# Side-chain swaps in a nanobody against a PepSY-like protein

The target is a PepSY-like beta-lactamase inhibitor from Prolixibacteraceae, possibly a single domain of it.

Target sequence: MDAKHFFTKLFSANKSTHTPPVVLTRFNQQFEHPLNVEWQKIGDQFEALFYKNELEHIARYAPTGEMTNLKVNLPLEQLPENIEAEAKKHGELMNVIRIENGKILKFELIVRDRQMNRYFLLISHEGEVIEKEKL

Starting nanobody, numbered sequentially like the target: EVQLVESGGGLVQAGGSLRLSCAASGRTFDILLVGWFRQAPGKERTFVARIYWDGGGTYYADSVKGRFTISRDNAKNTVYLQMNSLKPEDTAIYYCAATAFLGPNSFKIYWGQGTQVTVSS

Co-folded model of the target and the binder:
Amino acid sequence: MDAKHFFTKLFSANKSTHTPPVVLTRFNQQFEHPLNVEWQKIGDQFEALFYKNELEHIARYAPTGEMTNLKVNLPLEQLPENIEAEAKKHGELMNVIRIENGKILKFELIVRDRQMNRYFLLISHEGEVIEKEKL
Amino acid sequence: EVQLVESGGGLVQAGGSLRLSCAASGRTFDILLVGWFRQAPGKERTFVARIYWDGGGTYYADSVKGRFTISRDNAKNTVYLQMNSLKPEDTAIYYCAATAFLGPNSFKIYWGQGTQVTVSS
């Protein structure tokens, strides 16, 4: 099972030193001054886990060098209002991840309900709840 | 302010089983997930398995799938790692770790002291 949730990737990364040079080149062209860069292999793809502008990032690359996914841990106040309104129906907002997959934008959220249970939410940019999972 | 204590390590023959325990104390209601890591002599610490504290969803490293089972008993604030079909390459110090949100966007990781597991051929 892929460790799909943002913070589980930070926690469970399988470090790799065999990232293709074309991927390293594209990463360095796309991100200036990244900090604490760690690479891992996920299936046939490669993920960079790093900090930029004090925000945690995970960038995924095909072996050809194409970036196929980008996740950024955002400050809560940067969540769009329509997404925030939908999330708050499920609980108090604890964490916000912006996901960019090509032109598709989604938000991976953690919310906490009144019983202190935590839930993962995946919400489209239009505000549709795609997935909800008790954590 | 989460504390973790591992126990249950020891010496076992290849093919045998052990169950590790990770007892959590302190602000345990802040825990999001608990995981097990291991470090063999001269190697980097590597991920083994993790479980979500409330929901119980699990995830395993490929090297242990089918042999190891992570579980939890939240009434005892304890997470278990059942290790079956042990191999000499499973020999390591096993650490538990917990992640927590202390507040919005306040993610922290807490580590235990480790427990030695030795698998003899």

Every structure and every effect on binding described here comes from computation, and none from experiment.

Mutant 1. The first swap is N to G at position 105, in the nanobody's CDR3. Predicted binding is greatly reduced. In the starting design, N105 hydrogen-bonds to target N95 and the backbone of L74, rests against L76, and pairs backbone to backbone with M94. Glycine has no side chain to continue most of this work, which may explain the loss here, although the mutant cannot be placed reliably on the target. The starting design remains the current lead.

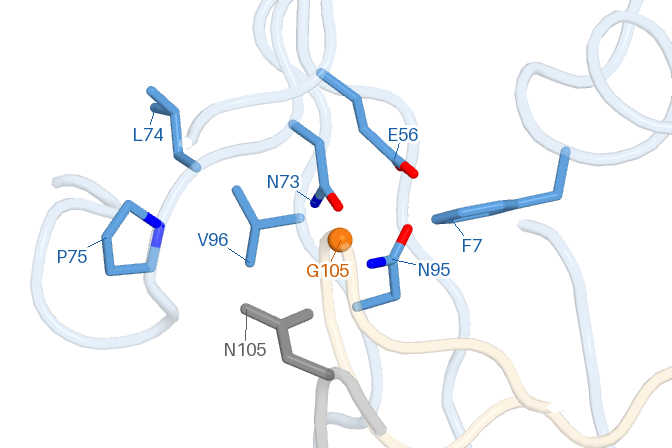
N to G at position 105, overlaid on the earlier pose near L74 and N95, with the old side chain gray, the new residue orange and target residues blue. Dashes in these pictures mark polar contacts in a single prediction; the discussion ignores those that don't recur across predictions.

Mutant 2. Pairing G to S at position 103 with N to G at position 105 leaves predicted binding reduced relative to the current lead. Nanobody G103, also in CDR3, only grazes target M94, and the N105 side chain is again removed. The drop is smaller than in mutant 1, hinting that serine offsets some of the cost, but the binding geometry is too uncertain to show how. Neither swap is kept.

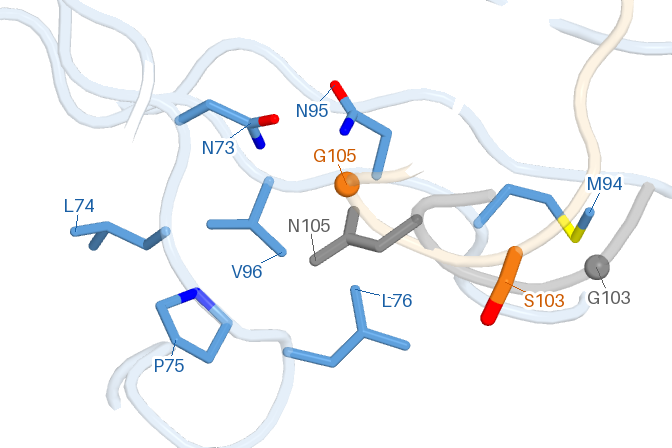
G to S at position 103 and N to G at position 105, overlaid on the earlier pose near target L76, M94 and N95.

Mutant 3. Two CDR1 swaps come next, L to Q at position 32 and G to V at position 35. Predicted binding is reduced, and both are dropped. Nanobody L32 lies against target R118 and L135, while G35 sits at the edge of target F11. Glutamine may be too polar for the first site, or valine may crowd the second. With no dependable model of the complex, both explanations remain open.

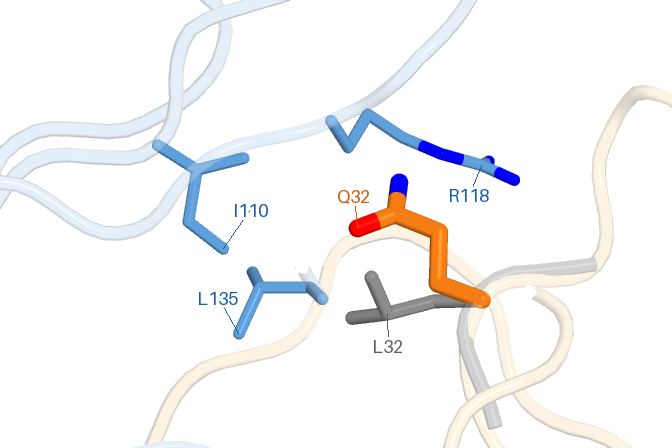
L to Q at position 32, overlaid on the earlier pose near target I110, R118 and L135.

Mutant 4. This mutant combines L to I at position 32, R to Q at 50, D to E at 54 and G to R at 55. The result is a large reduction in predicted binding. Besides L32, it alters three CDR2 contacts: R50 lies against target F11, D54 forms a salt bridge with R118, and G55 makes a backbone hydrogen bond with L135, the target's last residue. No clear binding mode emerges, and the loss cannot be assigned to one swap. The current lead stands.

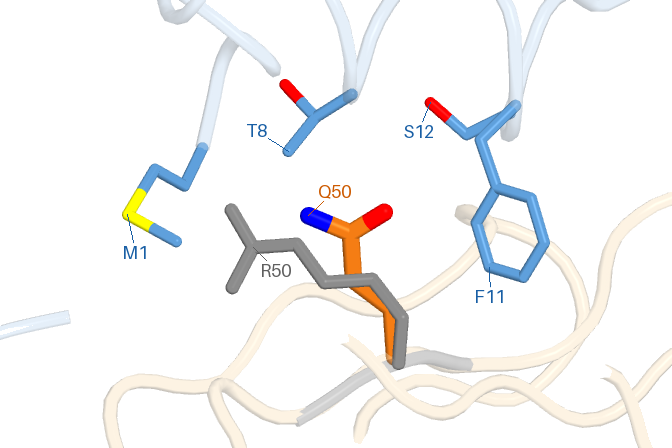
R to Q at position 50, overlaid on the earlier pose near target T8, F11 and S12.

Mutant 5. With D to N at position 54 alone, predicted binding is reduced. The neutral amide gives up the salt bridge to target R118, and instead touches target L135 and hydrogen-bonds to its backbone. Nanobody L33 gains contact with target T8, but Y52 stops packing against target H5 and G55 loses its bond to L135. The new contacts apparently fail to repay these losses in this background, and the swap is set aside.

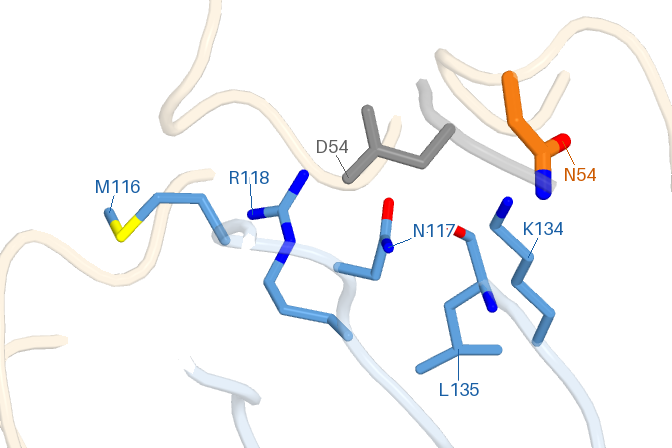
D to N at position 54, with target R118 and L135.

Mutant 6. The swaps are G to Q at position 55, Y to S at 59, G to I at 103 and P to W at 104. Predicted binding is sharply reduced, so none is retained. In the current lead, nanobody Y59 covers target M1, D2 and A3, and P104 rests on target L76. Serine removes a broad aromatic surface, while replacing two glycines and a proline could reshape CDR2 and CDR3. These are only possibilities, since the mutant's position on the target is unresolved.

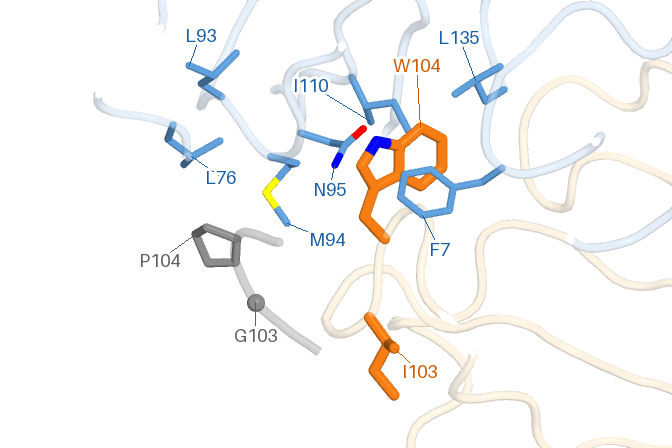
P to W at position 104 and G to I at position 103, overlaid on the earlier pose near target L76, M94 and N95.

Mutant 7. Here V to I at position 34 joins D to N at 54, T to F at 99 and N to G at 105. Predicted binding is improved, and this becomes the current lead. In CDR3, T99 reached only target F11, whereas F99 contacts both F7 and F11, a hydrophobic pair on the target's N-terminal helix. Nanobody G105 retains the backbone bond to target M94, N54 just brushes target L135, and I34, like the valine before it, is marginal to F11. Nanobody L33 and R50 gain contact with target T8, while Y52, G55 and Y59 each give up an interaction. The swaps at 54 and 105 were each unfavorable alone, so context matters. Fuller coverage of the helix is a plausible source of the gain, but no swap is isolated.

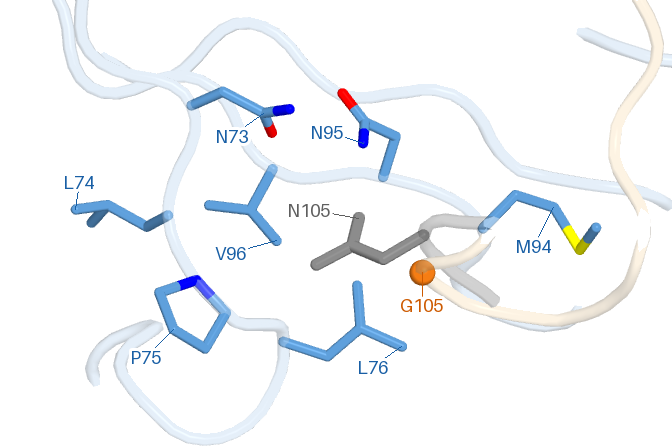
N to G at position 105, with target L74, L76, M94 and N95.

Mutant 8. A single CDR2 swap, G to S at position 57, greatly reduces predicted binding. The glycine had no persistent contact, and the serine hydrogen-bonds to target E133. However, the nanobody shifts: F29 leaves target M116, I31 loses its backbone bond to R118, and L33 leaves T8. In this setting, one added bond seems to come at the expense of the wider fit. The current lead keeps its glycine.

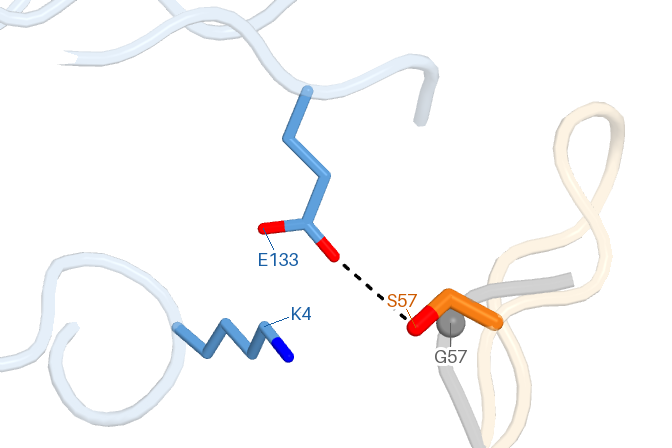
G to S at position 57 near target K4 and E133, with the old nanobody overlaid on the new pose.

Mutant 9. Predicted binding is improved when G to S at position 103 is made in the current lead, and the swap is carried forward. The glycine skimmed target M94, but the serine makes no lasting contact. Nanobody D30 and L32 also lose interactions with target R118, and F101 with N95. The contacts do not explain the gain. Serine may restrain CDR3, which would also fit its apparent benefit beside G105 in mutant 2.

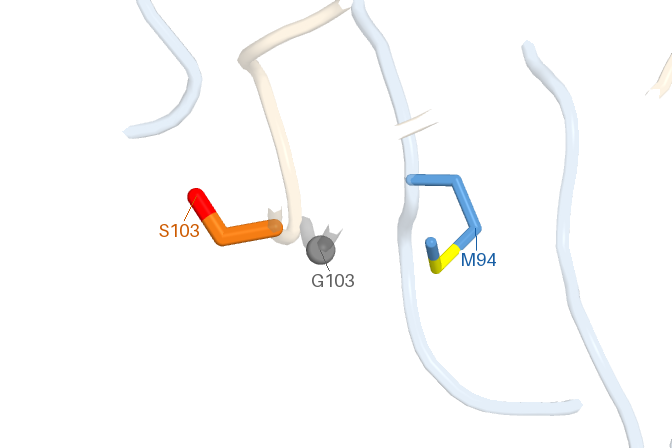
G to S at position 103, with target M94.

Mutant 10. L to M at position 33 is combined with L to A at position 102, and predicted binding is strongly reduced. Nanobody L33 sat against target T8 and F11, but methionine holds neither contact. Position 102 has no stable target contact with either side chain. Nanobody F101 moves off target F7 and onto R118, and F47 loses a backbone bond to target N14. A looser hold on the helix is a likely cause, though alanine could also alter the shape of CDR3. Both swaps are discarded.

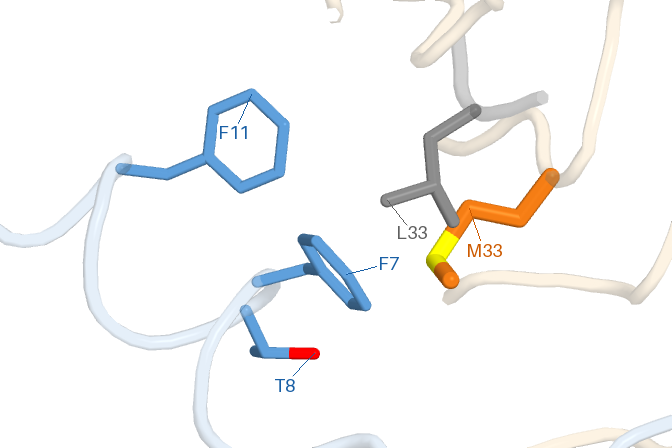
L to M at position 33, with target F7, T8 and F11.

Mutant 11. G to S at position 57 now accompanies F to L at position 99. This pair improves predicted binding and gives the new current lead. Nanobody L99 keeps both contacts with target F7 and F11, so an aromatic ring is not required there. Nanobody L32 gains target I110 and R118, and L33 trades target T8 for F7. S57 only approaches target E133, without the hydrogen bond of mutant 8. The smaller leucine may let CDR1 settle closer, but the effects of the two swaps are not separated, and the background now includes S103.

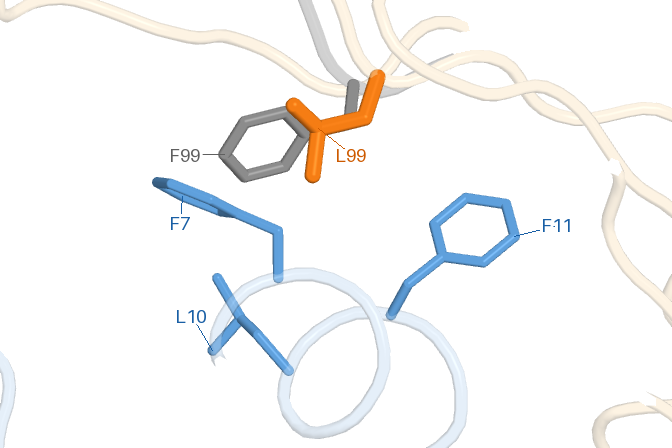
F to L at position 99, with target F7, L10 and F11.

Mutant 12. The swaps are D to N at position 30, Y to F at 52, P to G at 104 and G to S at 105. Together they leave predicted binding much reduced, and the current lead is retained. Nanobody Y52 hydrogen-bonds to target H5 and T8, and phenylalanine lacks the hydroxyl for such bonds. P104 and G105 hold the CDR3 backbone against target M94, while D30 is peripheral to target R118. Lost hydrogen bonds or an altered loop could be responsible, but the model gives no trustworthy arrangement to inspect.

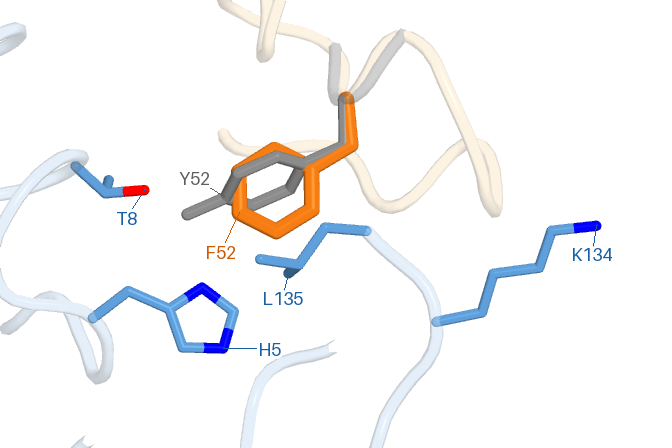
Y to F at position 52, overlaid on the earlier pose near target H5, T8 and L135.

Mutant 13. With D to R at position 30 and N to Y at position 54, predicted binding is greatly reduced. The nanobody adopts a different pose, in which R30, far from the aspartate's old place near target R118, forms a salt bridge with target E56 and a hydrogen bond with N73. In the current lead, N54 hydrogen-bonds to the backbones of target R118 and L135; Y54 instead lies against M116 and R118. The new contacts evidently do not compensate for the old arrangement, and neither swap is adopted.

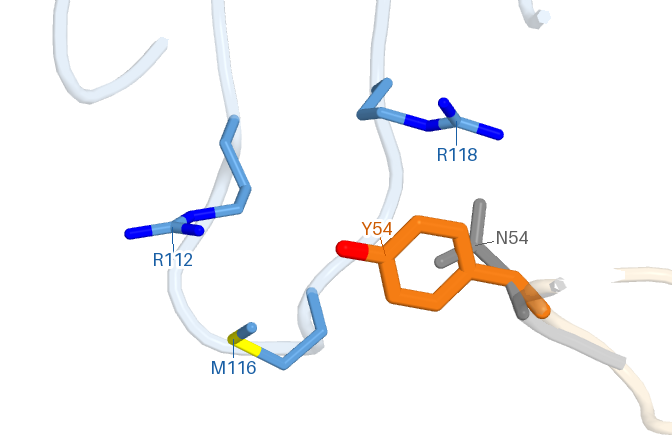
N to Y at position 54 near target M116 and R118, with the old nanobody overlaid on the new pose.

Mutant 14. This mutant carries F to L at position 29, L to F at 32, S to A at 57 and F to M at 107. A large reduction in predicted binding follows. Nanobody L29 preserves the backbone bond to target R118, and A57 loses only a faint contact with target E133. F32 keeps target I110, R118 and L135 but misses F7. Nanobody F107 covered target F7 and L10, whereas methionine merely skirts N95 and I110. Nanobody L33 also leaves F7, so uncovering this target residue is a reasonable explanation. The current lead is unchanged.

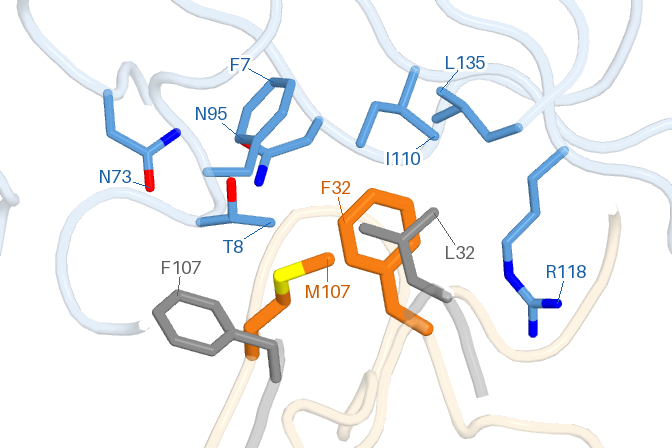
L to F at position 32 and F to M at position 107, with target F7, N95, I110, R118 and L135.

Mutant 15. L to Y at position 33, G to V at 35, Y to H at 59 and F to Y at 107 are made together. Predicted binding is greatly reduced, and the set is rejected. Nanobody Y33 and Y107 keep their predecessors' contacts and add hydrogen bonds to the target's F7 backbone and E56, respectively, while V35 meets target F11. However, H59 loses the tyrosine's whole footprint on target M1, D2, A3, T8 and S12, and nanobody L32 leaves target F7 and I110. These losses may outweigh the added bonds.

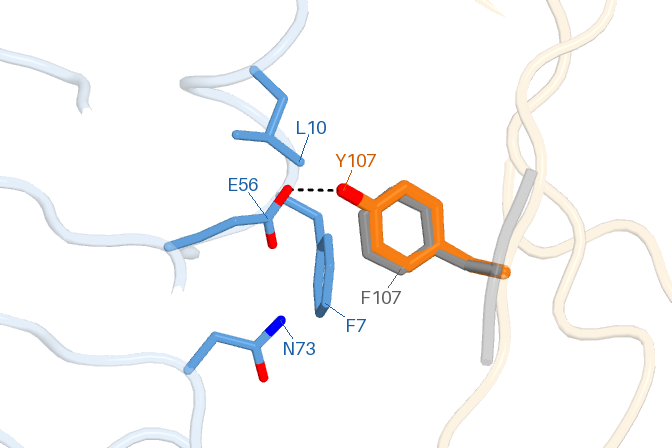
F to Y at position 107, with target F7, L10 and E56.

The best design overall is mutant 11, whose predicted binding is greatly improved over the start and whose modelled interface is confident. It carries V to I at position 34, D to N at 54, G to S at 57, T to L at 99, G to S at 103 and N to G at 105.

Final nanobody: EVQLVESGGGLVQAGGSLRLSCAASGRTFDILLIGWFRQAPGKERTFVARIYWNGGSTYYADSVKGRFTISRDNAKNTVYLQMNSLKPEDTAIYYCAALAFLSPGSFKIYWGQGTQVTVSS

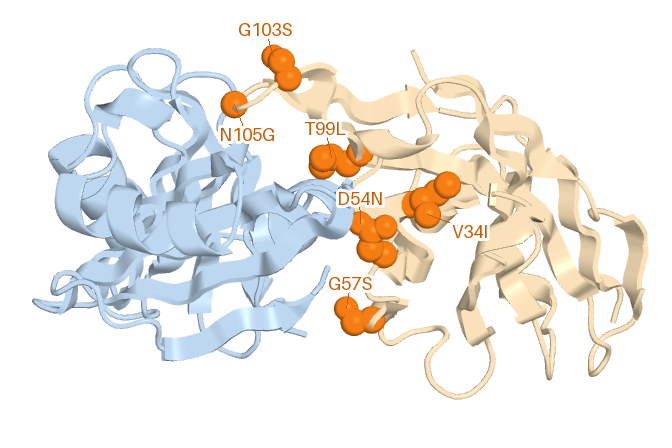
The final complex, with the target pale blue, the nanobody pale orange and side chains that differ from the start shown as orange spheres.

The predictions favor a binder that encloses target F7 and F11 in hydrophobic side chains. Nanobody leucines at 32, 33 and 99 and phenylalanines at 101 and 107 serve this purpose, helped by F37, F47, A97 and I109. Around that core, the favored design has R50 and Y52 hydrogen-bonding to target T8, Y52 also bonding to H5, and Y59 spread across the target's N terminus. The edges rely on bonds involving backbone: nanobody F29 and N54 with target R118, N54 and G55 with L135, and G105 with M94. Serine is favored at nanobody position 103 despite making no steady contact.

The predictions disfavor mutants that uncover target F7, remove nanobody Y59, or gain a polar contact while displacing the established fit, although most of this evidence comes from combined swaps. Nanobody N54, S57 and G105 each lower predicted binding when introduced alone yet appear in the best design, so they are supported only in the company of the other retained swaps.